The target is an outer membrane protein from Helicobacter.

Target sequence: MKIKFLLGMILGFGFISSVYGAKSGVFIGADVGVNYHVSEGKVIFSSPGNAYTSESNDYLFDLSYGLRGGFQYYFTPKVGLRVVGAFGKGNYSEGEANDGETYGFFRYAGNVDFLYQFGSSEINQVGVFVGAGYEGIGGELKKLLDDTKGLPGHKYNTSGIFMNLGLQVIRDVHHQFDFIVRVPFYSYLERNFSTNTAQGNITINSSHKNNYSFNIAYTYVF

Starting nanobody, numbered sequentially along the chain: QVQLVESGGGLVRPGGSLRLSCAASGSIFPIDYMGWYRQAPGKQRELVARIFISGSTKYADSVKGRFTISRDNAKNAVYLQMNSLKPEDTAVYYCNAGDLFMPSQEYWGQGTQVTVSS

All structures and binding changes here are computed rather than measured, reflecting how a prediction model judges each variant's interface.

## Round 1: Phe52 and Leu100

Phe52 to Leu with Leu100 to Gly probably binds more loosely than the starting design, our first incumbent. Phe52 in CDR2 rests on target Leu144 and Asp147, and Leu100 in CDR3 on target Glu94, Tyr103 and Leu144. With both trimmed, the binder cannot be placed reliably. Lost packing is a plausible cause, but neither substitution can be singled out.

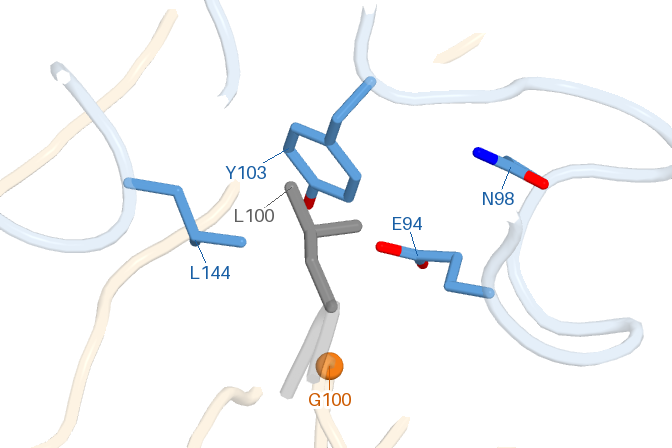
Leu100 to Gly, with the old side chain gray, the new residue orange, and target Glu94, Tyr103 and Leu144 blue. The close-ups each come from a single predicted structure, whose polar contacts are dashed; the text follows the consensus of the predictions, so the two can differ.

## Round 2: Ile31 and Glu106

Per the model, Ile31 to Val with Glu106 to Ser probably enhances recognition of the target. Either residue at CDR1 position 31 only grazes target Leu151. In CDR3, serine gives up the glutamate's packing on target Ala97 and Asn98. Shedding a negative charge near an acidic surface may help, though the two effects are not separated. Both carry forward.

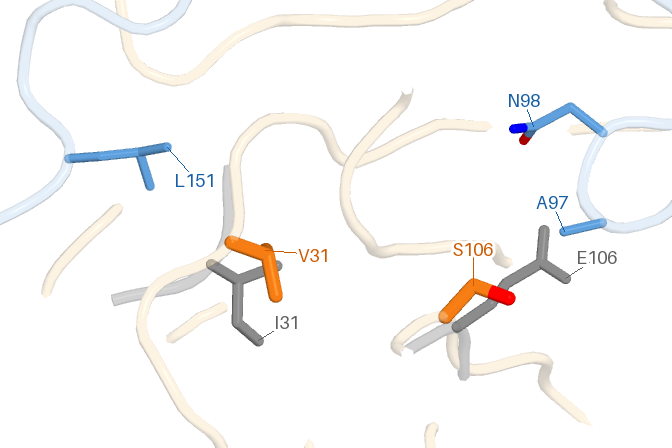
Glu106 to Ser and Ile31 to Val, with target Ala97, Asn98 and Leu151.

## Round 3: Tyr33 and Ser56

With Tyr33 to Leu and Ser56 to Pro, the binder may well bind less avidly, the model suggests. Tyr33 in CDR1 has little contact to lose, but Ser56 in CDR2 hydrogen-bonds to target Lys143 and Asp147. Proline, lacking a hydroxyl, keeps neither bond, and the binder shifts. That points to position 56 without proving it. The incumbent stays.

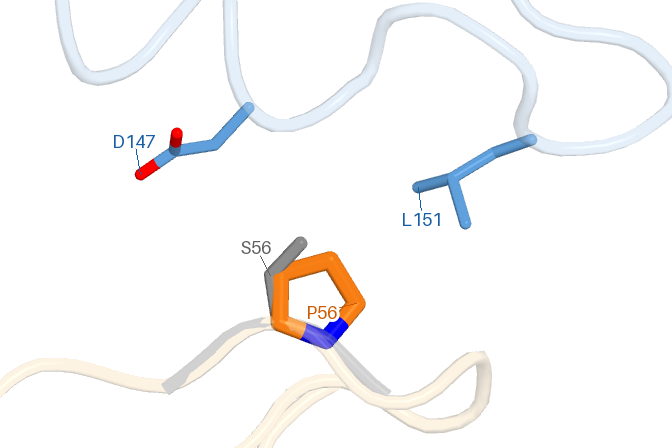
Ser56 to Pro near target Asp147 and Leu151, with the old binder overlaid on the new pose.

## Round 4: Ser54

Consider Ser54 to Asp: predicted affinity drops far below the incumbent's. This CDR2 serine hydrogen-bonds to target Asp147, and the variant finds no dependable pose. Repulsion between neighboring carboxylates is the likely reason, and serine stays.

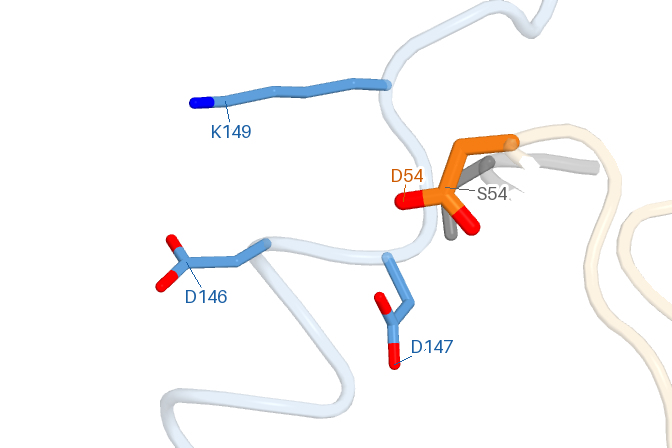
Ser54 to Asp, overlaid on the earlier pose beside target Asp146, Asp147 and Lys149.

## Round 5: Arg50 and Phe101

The binder next takes Arg50 to Phe and Phe101 to Leu, and its computed affinity falls. In CDR2, a salt bridge to target Glu94 and a hydrogen bond to Tyr103 give way to packing on Asn98. In CDR3, Leu101 keeps the backbone hydrogen bonds but no longer reaches target Leu141, Leu145 or Thr148. Either loss could account for the decline, and neither substitution is kept.

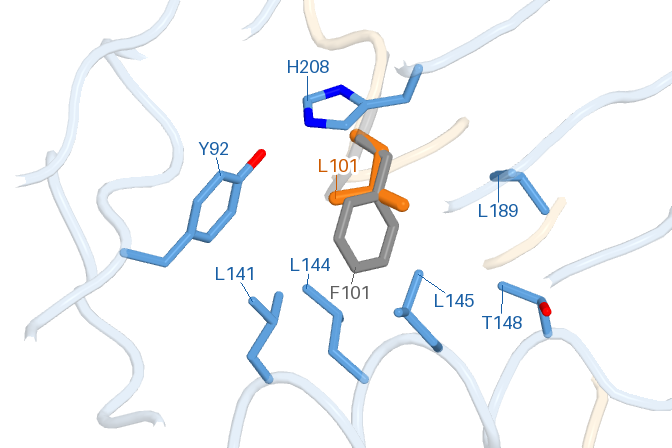
Phe101 to Leu among target Tyr92, Leu141, Leu145, Leu189 and His208.

## Round 6: Met102

Taken on its own, Met102 to Thr appears binding-neutral in the prediction. The CDR3 methionine lies against target Ser39, Ser206, Ser207 and His208, while threonine reaches only Ser39. A new salt bridge from binder Asp99 to target Arg191 may compensate. The incumbent is unchanged.

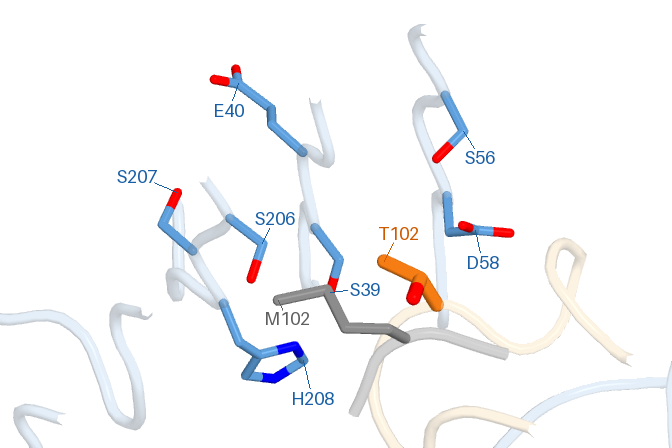
Met102 to Thr, with target Ser39, Ser206, Ser207 and His208.

## Round 7: Phe52

Phe52 to Lys is flagged by the model as probably looser than the incumbent. Lysine forms a salt bridge with target Asp147, but the ring's packing on Leu144 disappears and the binder moves. An ion pair seems a poor exchange for that hydrophobic contact, and phenylalanine remains.

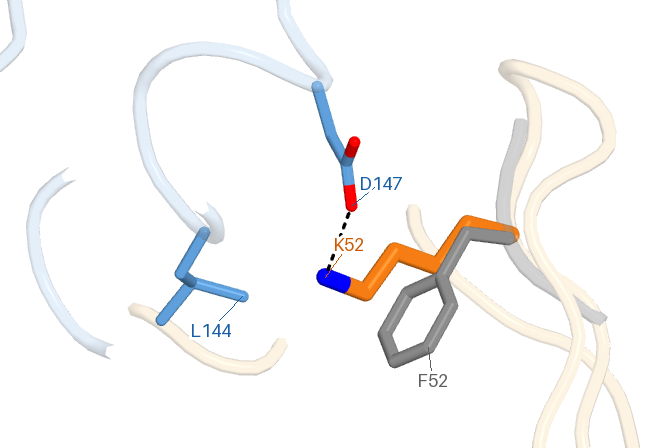
Phe52 to Lys near target Leu144 and Asp147, with the old binder overlaid on the new pose.

## Round 8: Met102

Per the model, Met102 to Gln probably enhances recognition. Glutamine trades methionine's packing for a hydrogen bond to target Ser56. Binder Asp99 again pairs with target Arg191, but it also did so with threonine, for no net gain. The advantage may therefore lie in a longer polar side chain reaching across this serine-rich surface. Gln102 joins the incumbent.

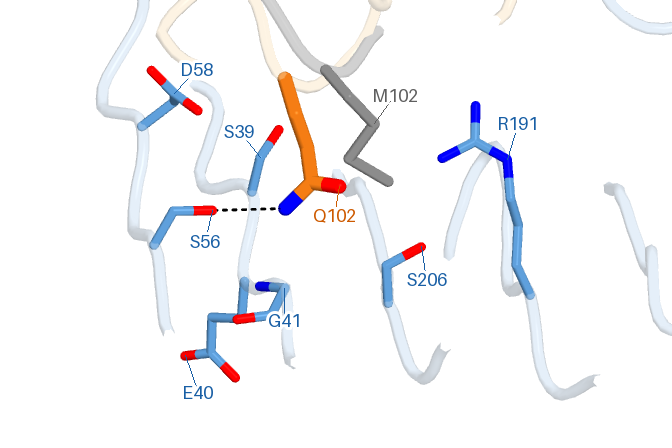
Met102 to Gln, with target Ser39, Glu40, Ser56 and Ser206.

## Round 9: Ser104

With Ser104 to Val, the binder is expected to bind far less avidly. This CDR3 serine holds target Asp58 through both its hydroxyl and its backbone. Valine's branched hydrocarbon cannot replace the hydroxyl, which may be why no convincing complex emerges. Serine is retained.

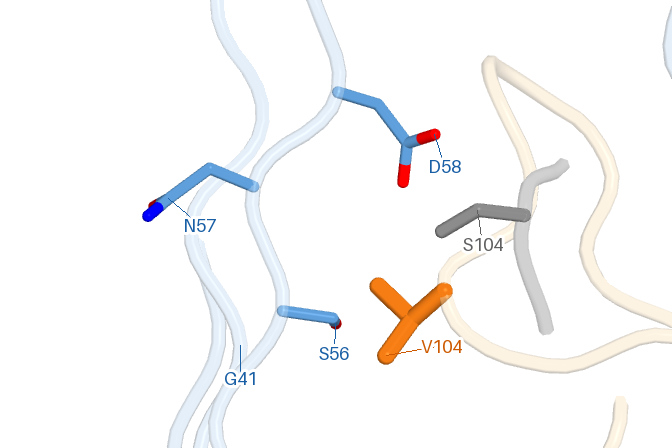
Ser104 to Val, overlaid on the earlier pose beside target Ser56, Asn57 and Asp58.

## Round 10: Phe101 and Pro103

Consider Phe101 to Tyr with Pro103 to Leu: predicted affinity is lowered. The ring leaves target Tyr92, Leu141 and Leu145 and hydrogen-bonds to His154 and the Glu190 backbone, as though its hydroxyl needed more polar surroundings. Binder Leu103 keeps target Leu60 but loses Asp58 and Glu94. Either CDR3 change could be responsible, and both are dropped.

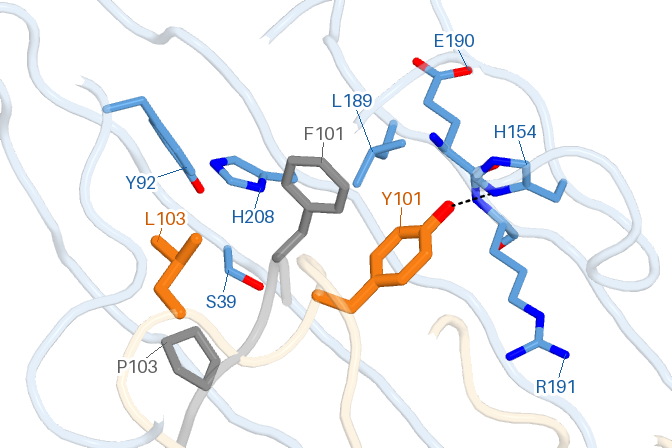
Phe101 to Tyr and Pro103 to Leu, with target Tyr92, His154, Leu189 and Glu190.

## Round 11: Pro30

Pro30 to Ile modifies CDR1, and the modelled affinity rises. Proline touches target Ile204, whereas isoleucine has no consistent partner, so the contacts do not explain the gain. Ile30 carries forward.

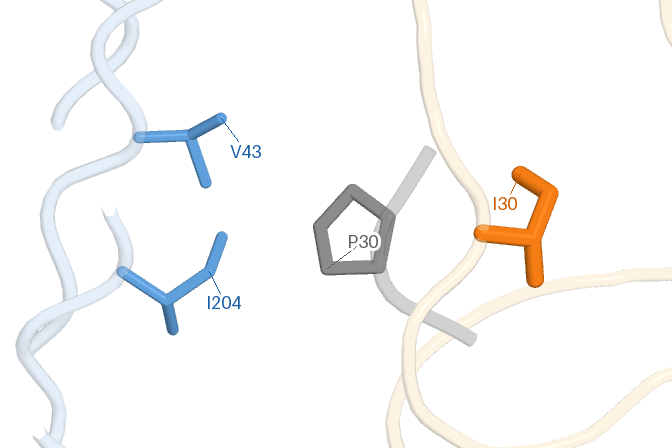
Pro30 to Ile, with target Val43 and Ile204.

## Round 12: Arg50

On its own, Arg50 to His appears to disfavor binding strongly in the prediction. Arginine bonds to target Glu94 and Tyr103; with histidine, the binder's placement becomes uncertain. Like phenylalanine earlier, histidine probably lacks the reach and positive charge this site needs. Arginine stays.

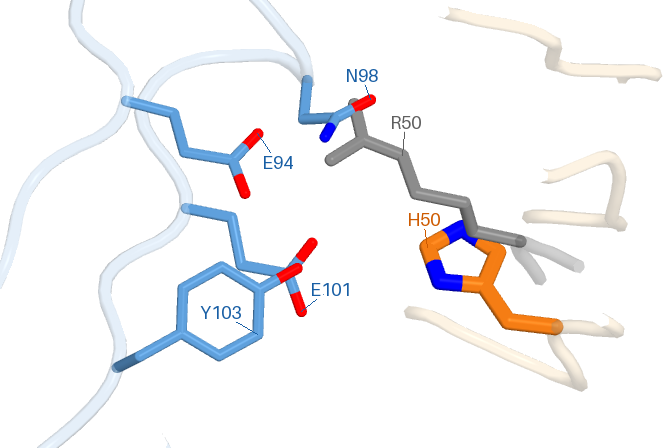
Arg50 to His, with target Glu94, Asn98, Glu101 and Tyr103.

## Round 13: Lys58

Lys58 to His is predicted to be much looser than the incumbent. The CDR2 lysine bridges target Glu101 and Glu140, hydrogen-bonds to the Thr102 backbone and lies along Tyr103. Histidine sustains none of this, presumably because it is shorter and mostly neutral, and it is discarded.

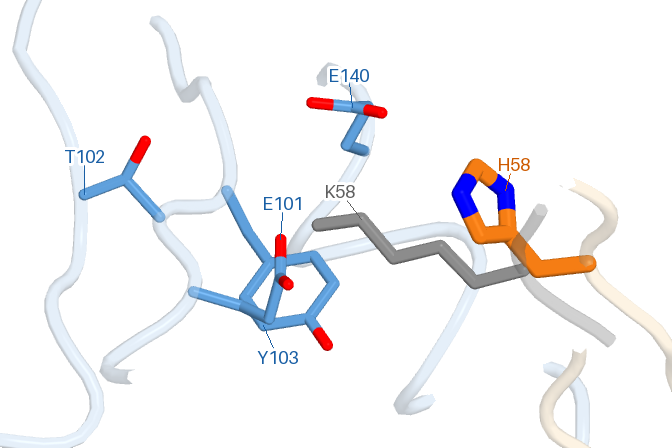
Lys58 to His, with target Glu101, Thr102, Tyr103 and Glu140.

## Round 14: Gln102 and Ser104

Per the model, Gln102 to Leu with Ser104 to Gly probably impairs recognition severely. Glutamine, by now bonded to the backbone of target Glu40, gives way to a leucine resting on Gly41. Glycine loses the bonds to target Asp58, and the pose changes, breaking framework contacts too. The result fits round 9, although leucine may share the blame. The incumbent holds.

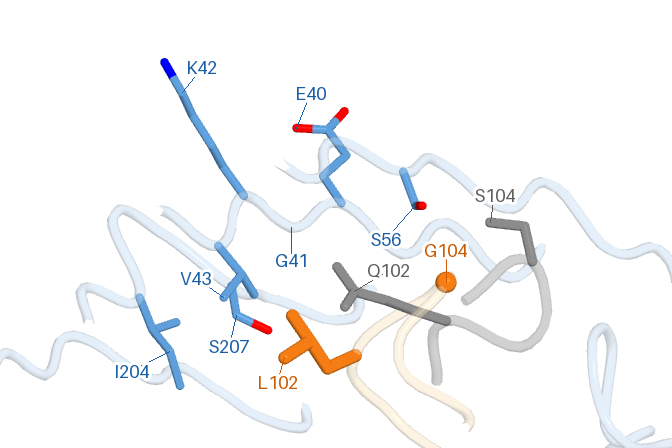
Gln102 to Leu and Ser104 to Gly, with target Glu40, Gly41 and Ser56.

## Round 15: Leu100

With Leu100 to Phe, the model suggests the binder may well bind less avidly. The ring keeps target Tyr92 and Tyr103 and adds Leu144, but loses Glu94 and the backbone hydrogen bond to Tyr92. Binder Phe101 also comes off that tyrosine, suggesting that the extra bulk disturbs the loop. Leucine is kept.

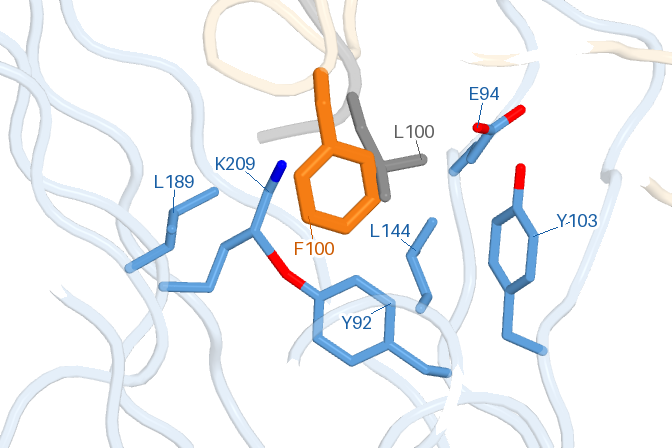
Leu100 to Phe, with target Tyr92, Glu94, Tyr103 and Leu144.

## Round 16: Pro103

Consider Pro103 to Tyr: computed affinity is sharply lowered. Proline nestles against target Asp58, Leu60 and Glu94, and the variant has no well-defined docking. Tyrosine may be too large, or the loop may need proline's rigidity. Proline remains.

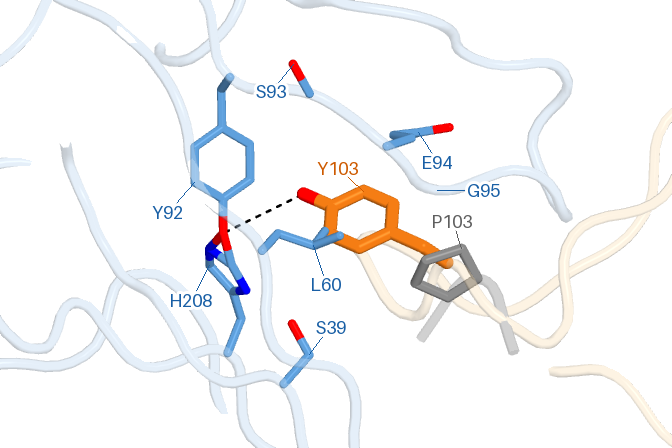
Pro103 to Tyr, with target Leu60, Tyr92 and Glu94.

## Round 17: Ile28

Ile28 to Thr alters CDR1, and predicted affinity rises. The side chain moves from target Tyr52 to Phe45, while binder Asp32 gains packing on target Arg191 and binder Gln102 on target Glu40. The benefit may come partly from this wider settling. Thr28 enters the incumbent.

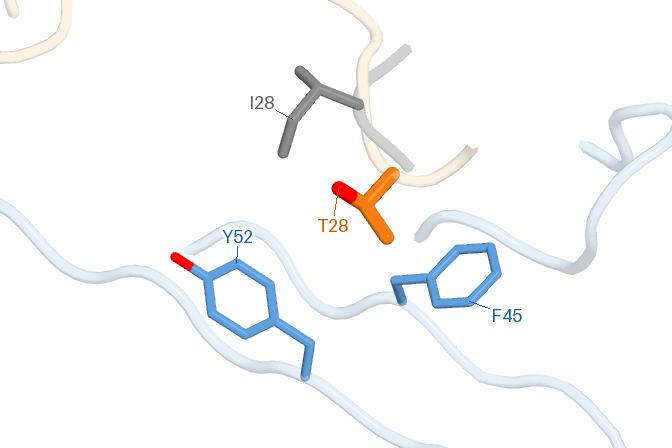
Ile28 to Thr, with target Phe45 and Tyr52.

## Round 18: Leu100

Taken alone, Leu100 to Ile appears to disfavor binding in the model. The backbone hydrogen bond to target Tyr92 and the contact with Tyr103 survive, but other packing moves from Tyr92 to Glu94. As with phenylalanine, hydrophobicity seems insufficient without leucine's shape. The substitution is not kept.

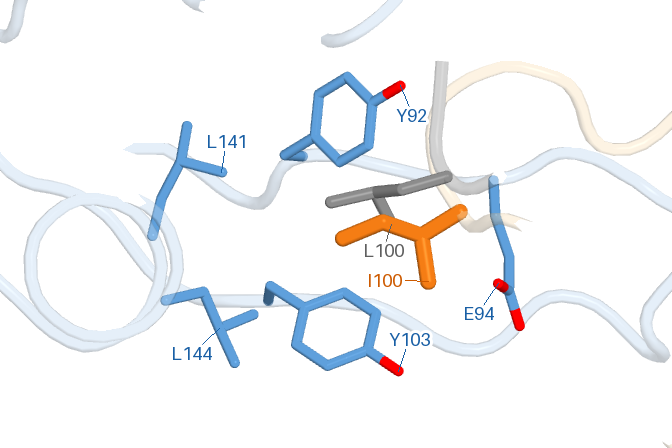
Leu100 to Ile, with target Tyr92, Glu94 and Tyr103.

## What the target asks of a binder

The best design is the incumbent from round 17, carrying Ile28 to Thr, Pro30 to Ile, Ile31 to Val, Met102 to Gln and Glu106 to Ser. It is predicted to bind far better than the start, with a confidently modelled interface.

Final sequence: QVQLVESGGGLVRPGGSLRLSCAASGSTFIVDYMGWYRQAPGKQRELVARIFISGSTKYADSVKGRFTISRDNAKNAVYLQMNSLKPEDTAVYYCNAGDLFQPSQSYWGQGTQVTVSS

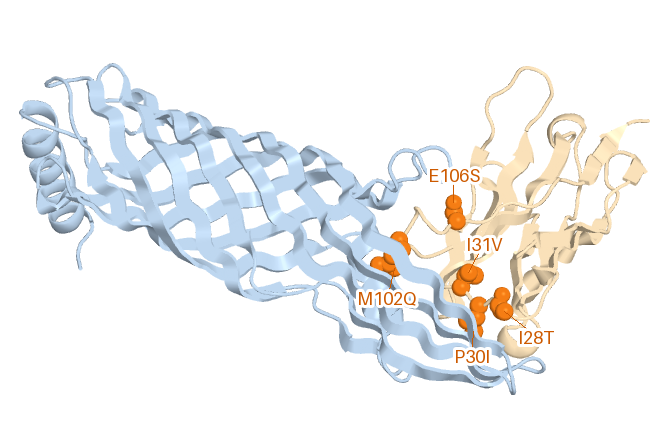
The final complex, with the target pale blue, the binder pale orange and the substituted side chains as orange spheres.

The predictions favor a closely fitted CDR3: Leu100 against target Tyr92 and Tyr103, Phe101 among target Tyr92, Leu145, Leu189 and His208, and a compact Pro103. Beside these, they favor a long polar side chain at 102 and a serine at 104 to hold target Asp58.

In CDR2, they favor long, positive side chains at 50 and 58 facing target Glu94, Glu101 and Glu140, phenylalanine at 52 against target Leu144, and small hydroxyl residues at 54 and 56 beside target Asp147. Salt bridges from binder Arg45 to target Asp99, and from binder Asp32 and Asp99 to target Arg191, extend the charge matching, though these positions are untested.

They disfavor an acid next to target Asp147, loss of the CDR2 positive charges or the Ser104 hydroxyl, and reshaping of the fitted hydrophobic residues. The predicted gains come from around those anchors, in variants that change CDR1 and positions 102 and 106.